Sequence changes in a minibinder designed against a Myxococcus lipoprotein

Target sequence (Myxococcus lipoprotein, possibly a single domain): MRIGGSCQGINQYGYCTGDTWVRCDSQEGVVALNCGPGQCRRIAADGSGACRCGSIDANGVCGSATGASVANPRVHFTCATSADVLIASNCATETNSSAGFCSTFVTAFGHQTSCFCNTCSVPNAAGQCRSLCSNPSDCRYFATGNFHTCGF

Starting sequence of the 84-residue binder: GIEVKVKDKKGRPYKLEKKDSDDYTAFRIIIDDITVFVFYDKKTREALVIKLDNGKLRDVQLSKIEKSATFYIDENLSVTVEDV

Predicted complex (target, then binder):
Amino acid sequence: MRIGGSCQGINQYGYCTGDTWVRCDSQEGVVALNCGPGQCRRIAADGSGACRCGSIDANGVCGSATGASVANPRVHFTCATSADVLIASNCATETNSSAGFCSTFVTAFGHQTSCFCNTCSVPNAAGQCRSLCSNPSDCRYFATGNFHTCGF
Amino acid sequence: GIEVKVKDKKGRPYKLEKKDSDDYTAFRIIIDDITVFVFYDKKTREALVIKLDNGKLRDVQLSKIEKSATFYIDENLSVTVEDV
Repeated sequence: MRIGGSCQGINQYGYCTGDTWVRCDSQEGVVALNCGPGQCRRIAADGSGACRCGSIDANGVCGSATGASVANPRVHFTCATSADVLIASNCATETNSSAGFCSTFVTAFGHQTSCFCNTCSVPNAAGQCRSLCSNPSDCRYFATGNFHTCGF
Repeated sequence: GIEVKVKDKKGRPYKLEKKDSDDYTAFRIIIDDITVFVFYDKKTREALVIKLDNGKLRDVQLSKIEKSATFYIDENLSVTVEDV
């Protein structure tokens, strides 16, 4: 459920109200996600809380700001495994790119999820987006990695 | 077949996993907070190399593998994909 409005008084983790995780999405403002019965966990003395990870591991999943499965997910949810709570990161903010999106690629070793800047564009080590192609028409889909990058 | 050599100037310990199939050969290298995937397409003879740093995508490289190709991951780490 999207509530909208100001994130005043909501820290980077959010808080639990019953089984609902209320957090500040850096792009969408105040959002709420139902964790399921008993699955919203208070993680600090200041009242901070988040959903427990459930089946989500450190590789994470993509979703909308409210955790829904959507065609163009913007949020990367990962598990802080030692604390057993979700961390949510909006990919537009993480990549500093308004087109930033979350994508899952399937590997022989399991799924991997990450923020992308745009098709054929990824952050470098400094967190700045770079195009993988000098010529955008060379951007191709590679099914082996479920991935877009520059062809030869 | 395709094999991978890992070279690290720091001599750090690493884990190397390989999975082979009819259509591709895949490798995962884990060294400190870096994960490198290598996907070799047996039909096109291309290696797709993906770098994650602390679980975050940081680089993607692609090269045709005639005999070998070396992929530079950072200033200390490289991965050589060879057809041996």

The binder began with its β-strands laid against a site made of target strands and loops. Its second to fourth strands gathered around the target loop bearing Thr107, Ala108 and Phe109, while its fifth and sixth reached a largely aromatic surface that included target Phe105, Phe116, Phe147 and Phe152. All structures and shifts in binding described here were computed, and none was checked by experiment. Each variant was compared with the parent sequence, meaning the best design up to that point.

1. The first variant had arginine in place of Ile30, a third-strand binder residue with no steady target contact. It ranked about level with the parent sequence and was not kept. The arginine found no partner either, which probably explained the indifference, and binder Lys64 lost its contact with target Phe152.

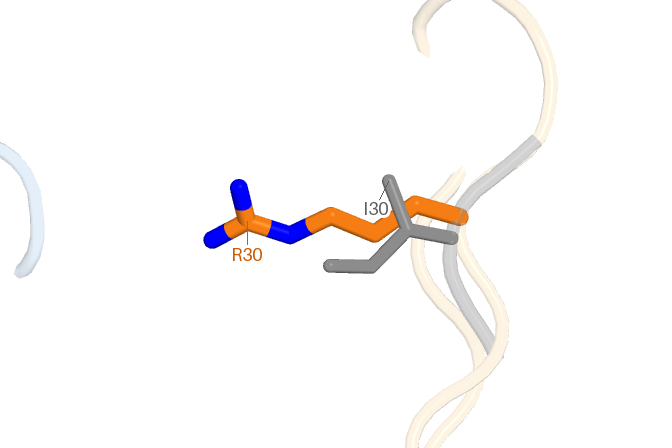
Arginine in place of binder Ile30, with the old side chain gray and the new one orange; target residues, blue in the close-ups, were too distant to be drawn here. In every panel, a dashed line is a polar contact in that particular model; the discussion ignores those that don't recur across predictions.

2. Glutamate was put in place of binder Leu52, which grazed target Phe105 and Gln112, and asparagine in place of binder Asp59, which formed a salt bridge with target Arg130. The variant was far less likely to bind, by the model. No reliable pose emerged. Placing a charge beside an aromatic ring and neutralizing a salt bridge could each have been costly.

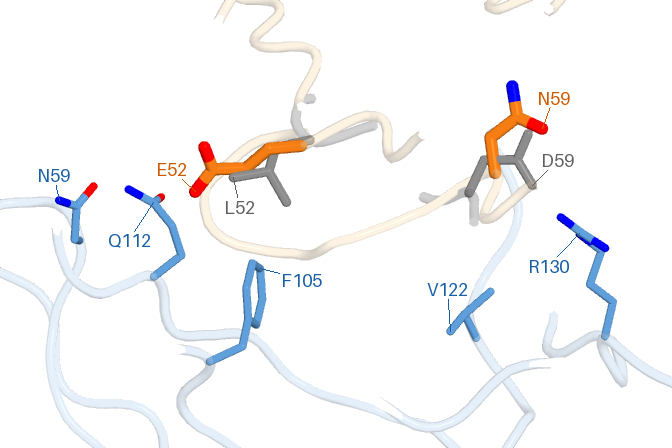
Glutamate at binder position 52 and asparagine at 59, overlaid on the parent pose near target Phe105, Gln112 and Arg130.

3. Methionine in place of Lys18 altered a second-strand binder residue that only brushed target Phe109. The ranking was essentially unchanged, and the parent sequence stayed. Methionine made the same glancing contact, suggesting that the charge mattered little here, although binder Tyr24 slipped off target Ala108.

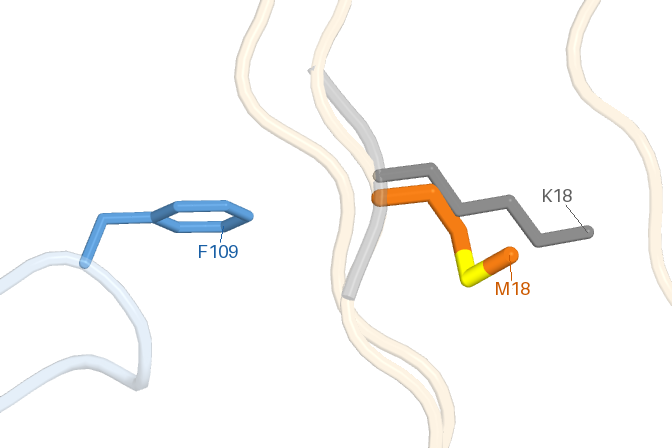
Methionine in place of binder Lys18, beside target Phe109.

4. This variant carried glutamate in place of both Asp53 and Ser78, on the binder's fifth and eighth strands, where neither had steadily touched the target. It ranked better and became the parent sequence. The longer acid at 53 just reached target Ala125, Glu78 made no steady contact, and binder Phe39 lost its packing on target Thr144. These small differences did not explain the gain.

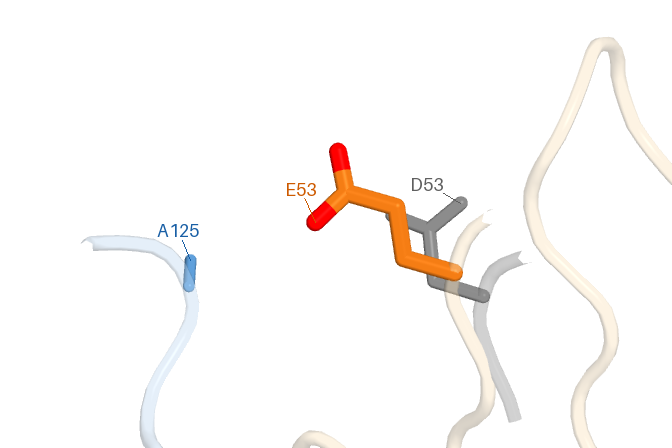
Glutamate in place of binder Asp53, near target Ala125.

5. The binder received asparagine in place of Phe27, valine in place of Phe39 and glutamate in place of Leu52. Phe27 had lightly touched target Phe109, while Phe39 and Leu52 had rested on target Thr107 and Gln112, respectively. The result ranked far worse. The complex could not be placed with confidence. Removing so much nonpolar surface may have disturbed both fold and interface, and Glu52 had now appeared in two poorly ranked variants, though never alone.

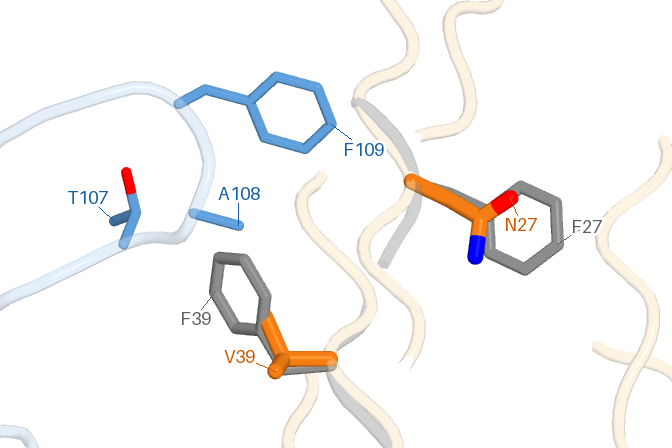
Valine at binder position 39 and asparagine at 27, overlaid on the parent pose beside target Thr107, Ala108 and Phe109.

6. The sole change was valine in place of binder Arg28, which lay against target Phe109 from the third strand. By the model, binding became far less likely. No dependable pose remained. Arginine can cover an aromatic ring with its long chain and flat, positively charged tip, and a short, branched valine presumably could not.

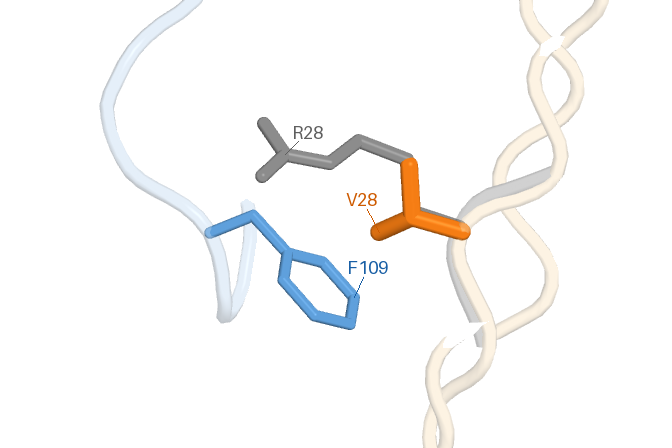
Valine in place of binder Arg28, overlaid on the parent pose at target Phe109.

7. Phenylalanine went in place of binder Arg28, asparagine in place of Phe39 and methionine in place of Leu57. Arg28 had contacted target Phe109, and Phe39 target Thr107; Leu57 had packed against target Phe116 and Val122, with a backbone hydrogen bond to target Ser114. This variant ranked far worse. Its binding position was unresolved. The loss of Arg28 may have been sufficient, but the other changes prevented a firm attribution.

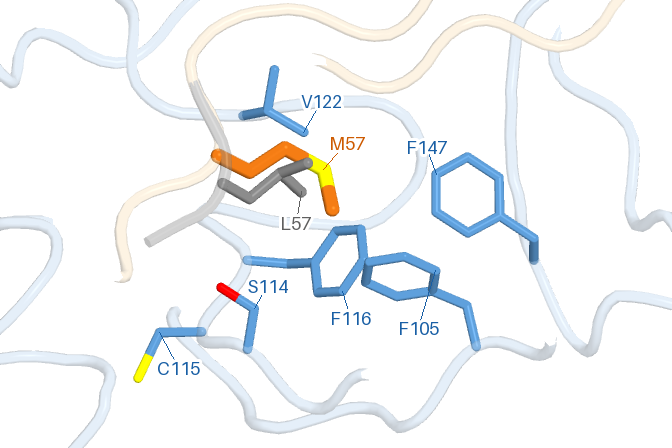
Methionine in place of binder Leu57, overlaid on the parent pose among target Ser114, Phe116, Val122 and Phe147.

8. The next changes were aspartate in place of binder Arg28, phenylalanine in place of Glu53 and leucine in place of Lys64. The old residues had met target Phe109, Ala125 (faintly) and Phe152, respectively. The model judged the variant far less likely to bind. It offered no trustworthy pose. A short acid is a poor partner for an aromatic face, and every replacement of Arg28 so far had accompanied a steep fall.

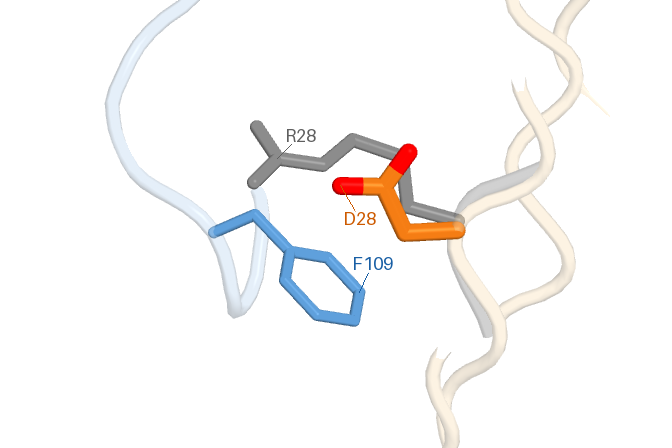
Aspartate in place of binder Arg28, overlaid on the parent pose next to target Phe109.

9. Histidine was tried alone in place of Phe39, the fourth-strand binder residue resting on target Thr107. The variant ranked far better and was adopted as the parent sequence. His39 packed against target Thr144 instead, and binder Leu57 lost its backbone hydrogen bond to target Ser114. A smaller, more polar ring may have suited these threonine-rich surroundings, although the contacts alone did not account for so large a gain.

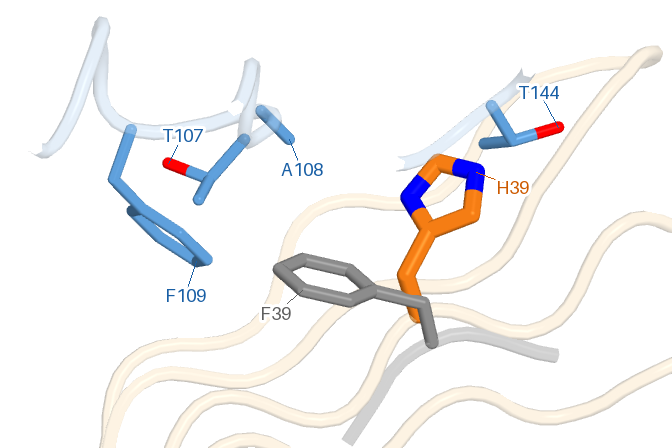
Histidine in place of binder Phe39, with target Thr107, Ala108, Phe109 and Thr144.

10. Glutamine in place of binder Asp41 changed a fourth-strand residue at the fringe of target Thr144. Binding was about as likely as before, by the model, and the change was dropped. Glutamine touched Thr144 just as lightly, so neither charge nor length appeared important.

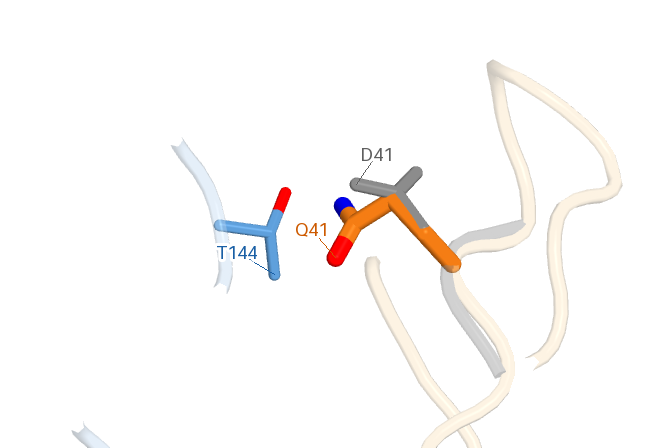
Glutamine in place of binder Asp41, near target Thr144.

11. This binder had tyrosine in place of Phe37, proline in place of Glu53 and valine in place of Glu78. Phe37 had nestled against target Thr107, Phe109 and Gln112, whereas both glutamates only skimmed target Ala125. The variant ranked far worse. Its pose was uncertain. Proline lacks the backbone NH used in strand pairing, and the tyrosine hydroxyl may have crowded a close fit; either could have contributed.

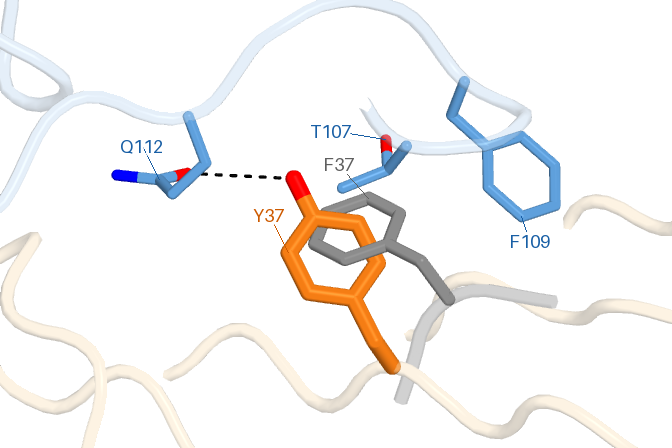
Tyrosine in place of binder Phe37, among target Thr107, Phe109 and Gln112.

12. Alanine was placed at two binder positions, in place of Glu53, which grazed target Ala125, and of Leu57, which lay on target Phe116 and Val122. Binding was far less likely, by the model. In a shifted pose, Ala53 had no steady contact and Ala57 retained only Val122. Binder Arg58 gained a backbone hydrogen bond to target Ala125, but binder Leu48 and Ile50 left target Phe147. Reduced nonpolar bulk at 57 was a plausible, unproven cause.

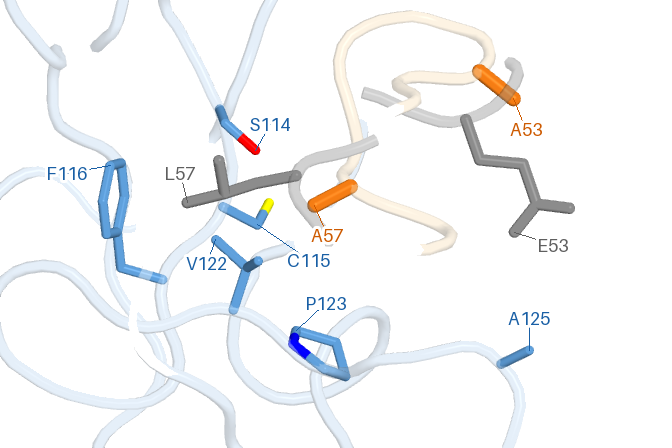
Alanine in place of binder Leu57 and Glu53, with target Phe116, Val122 and Ala125.

13. Tyrosine was introduced in place of binder Ile50, which touched target Phe105 and Phe147, and glutamate in place of binder Val60, which touched target Leu132 and Phe147. The variant ranked about the same and was not carried forward. The binder shifted, with Tyr50 on target Leu132 and Glu60 forming a hydrogen bond to target Asn124 and a salt bridge to target Arg130. These polar gains were perhaps offset by lost aromatic packing and by binder Asp41 approaching the like-charged target Asp138.

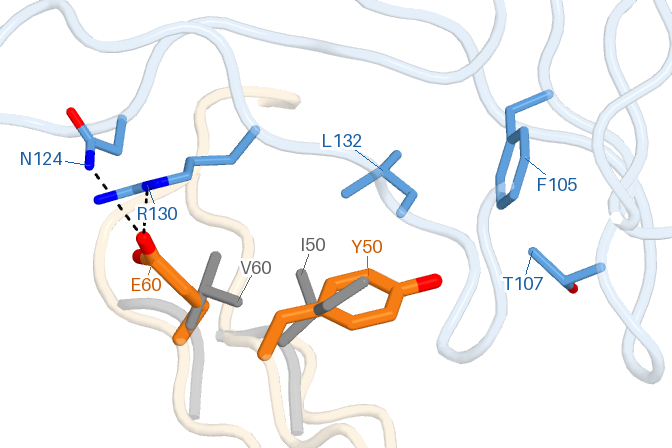
Glutamate at binder position 60 and tyrosine at 50, with the parent overlaid on the new pose near target Asn124, Arg130 and Leu132.

14. The variant combined phenylalanine in place of binder Tyr24, arginine in place of Ile30 and isoleucine in place of Leu57. Tyr24 had contacted target Ala108, Ile30 had no steady partner, and Leu57 had contacted target Phe116 and Val122. It ranked better and became the parent sequence. The pose moved: Phe24 kept Ala108, Ile57 kept only Val122, and Arg30 hydrogen-bonded to target Asn59. Binder Asp33 also packed on target Ala80 and hydrogen-bonded to target Thr81. This polar anchoring may have outweighed the packing lost at target Phe147, but no single change could be credited, and Arg30 alone had made no difference in variant 1.

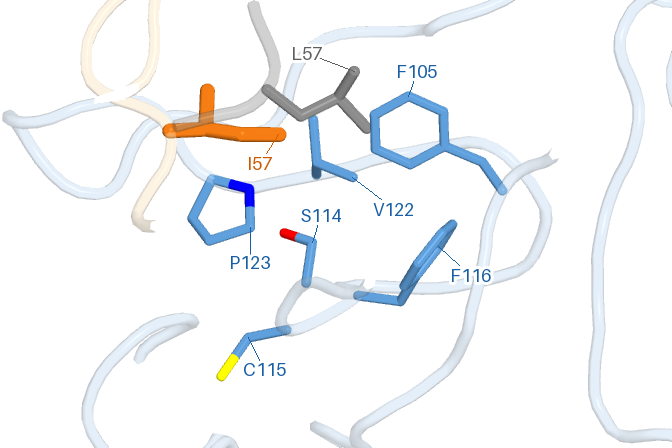
Isoleucine in place of binder Leu57, near target Phe105, Phe116 and Val122.

15. Tyrosine in place of binder Phe37, which sat against target Thr107, Phe109 and Gln112, was paired with lysine in place of binder Leu52, which also lay on Gln112. The pair ranked far worse. Tyr37 preserved the packing and both new residues hydrogen-bonded to Gln112, yet the binder moved, separating its Ala26 from target Phe109 and its Arg30 from target Asn59. Polar groups here may have favored a poorer overall fit.

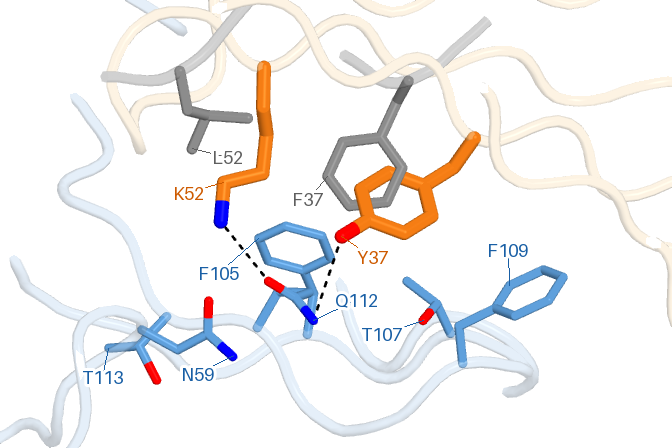
Tyrosine at binder position 37 and lysine at 52, with target Thr107, Phe109 and Gln112.

16. Arginine was put in place of binder Lys18, at the edge of target Phe109, and isoleucine in place of binder His39, which by then rested on target Phe152. The model made this variant far less likely to bind. Arg18 remained marginal, while Ile39 packed on target Thr107 and Thr144 in an altered pose. Binder Glu46 gained a salt bridge to target Arg140, but binder Asp33 lost its hold on target Ala80 and Thr81. Given the earlier tolerance at 18, removing histidine was the likelier cause.

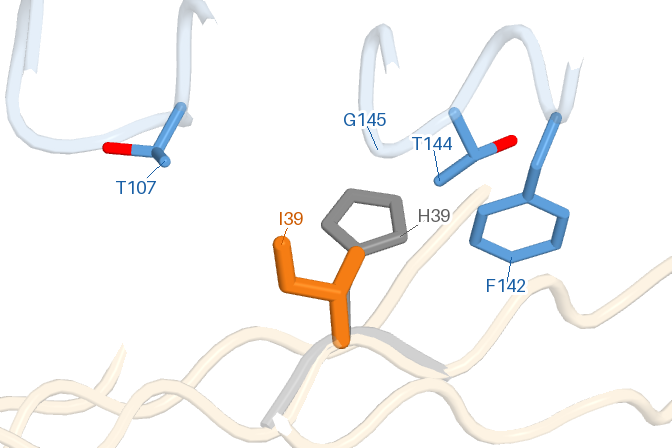
Isoleucine in place of binder His39, with the parent overlaid on the new pose near target Thr107 and Thr144.

17. The binder was given valine in place of Phe37, phenylalanine in place of His39 and methionine in place of Asn54. Phe37 had touched target Thr107, Phe109 and Gln112, and His39 target Phe152; Asn54, in a loop, had packed on target Ala80 and Ile87 with a backbone hydrogen bond to target Thr78. The variant ranked far worse. Val37 made no steady contact, Phe39 kept Phe152, and Met54 lost only Ile87. The vacated space at 37 and the reversal of the favorable change at 39 probably both contributed.

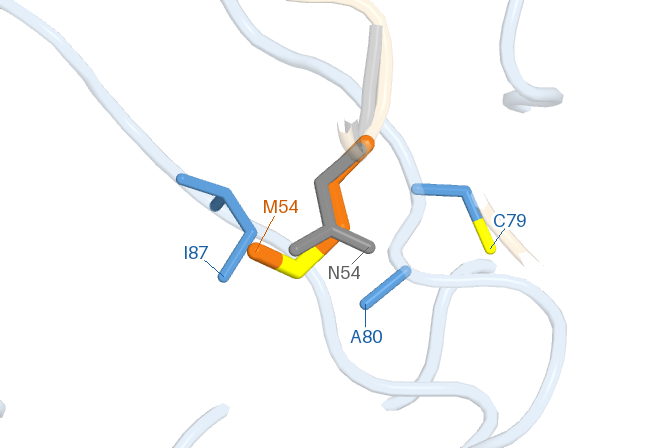
Methionine in place of binder Asn54, beside target Cys79, Ala80 and Ile87.

The best design overall was variant 14, which carried Phe24, Arg30, His39, Glu53, Ile57 and Glu78. It ranked far better than the starting binder, and its interface was predicted with confidence.

Final binder sequence: GIEVKVKDKKGRPYKLEKKDSDDFTAFRIRIDDITVFVHYDKKTREALVIKLENGKIRDVQLSKIEKSATFYIDENLEVTVEDV

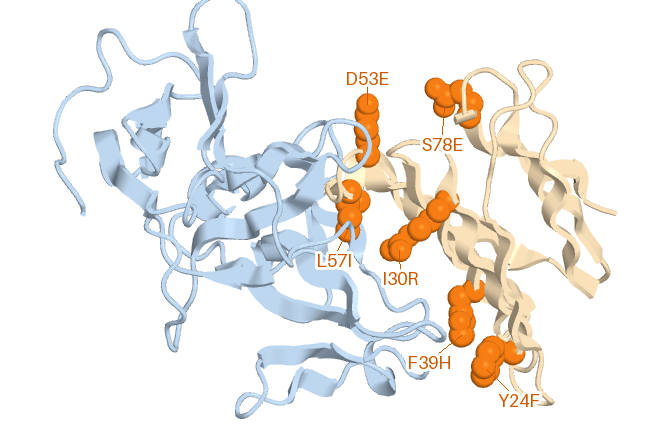
The final complex, with the target pale blue, the binder pale orange and the side chains that differ from the start as orange spheres.

The predictions favored a binder that enclosed the target's Thr107–Phe109 loop, using arginine at 28, phenylalanine at 37 and histidine at 39, with binder Glu17, Lys19, Phe24 and Ala26 completing the cover. Single changes supported Arg28 and His39, whereas the case for Phe37 rested on combined ones. Nonpolar binder side chains at 48, 50, 52 and 57 met target Phe152, Leu132, Phe105, Gln112 and Val122. Polar groups secured the edges of the modelled interface: binder Arg30 at target Asn59, Asp33 at Thr81 and Ser82, and the Asn54 backbone at Thr78. Binder positions 18 and 41 each tolerated the one change tried there alone. The predictions argued against replacing Arg28 or His39 and, less directly, against a charge at 52, tyrosine or valine at 37, and alanine at 57. They did not reliably reward extra hydrogen bonds or salt bridges that came at the expense of existing contacts.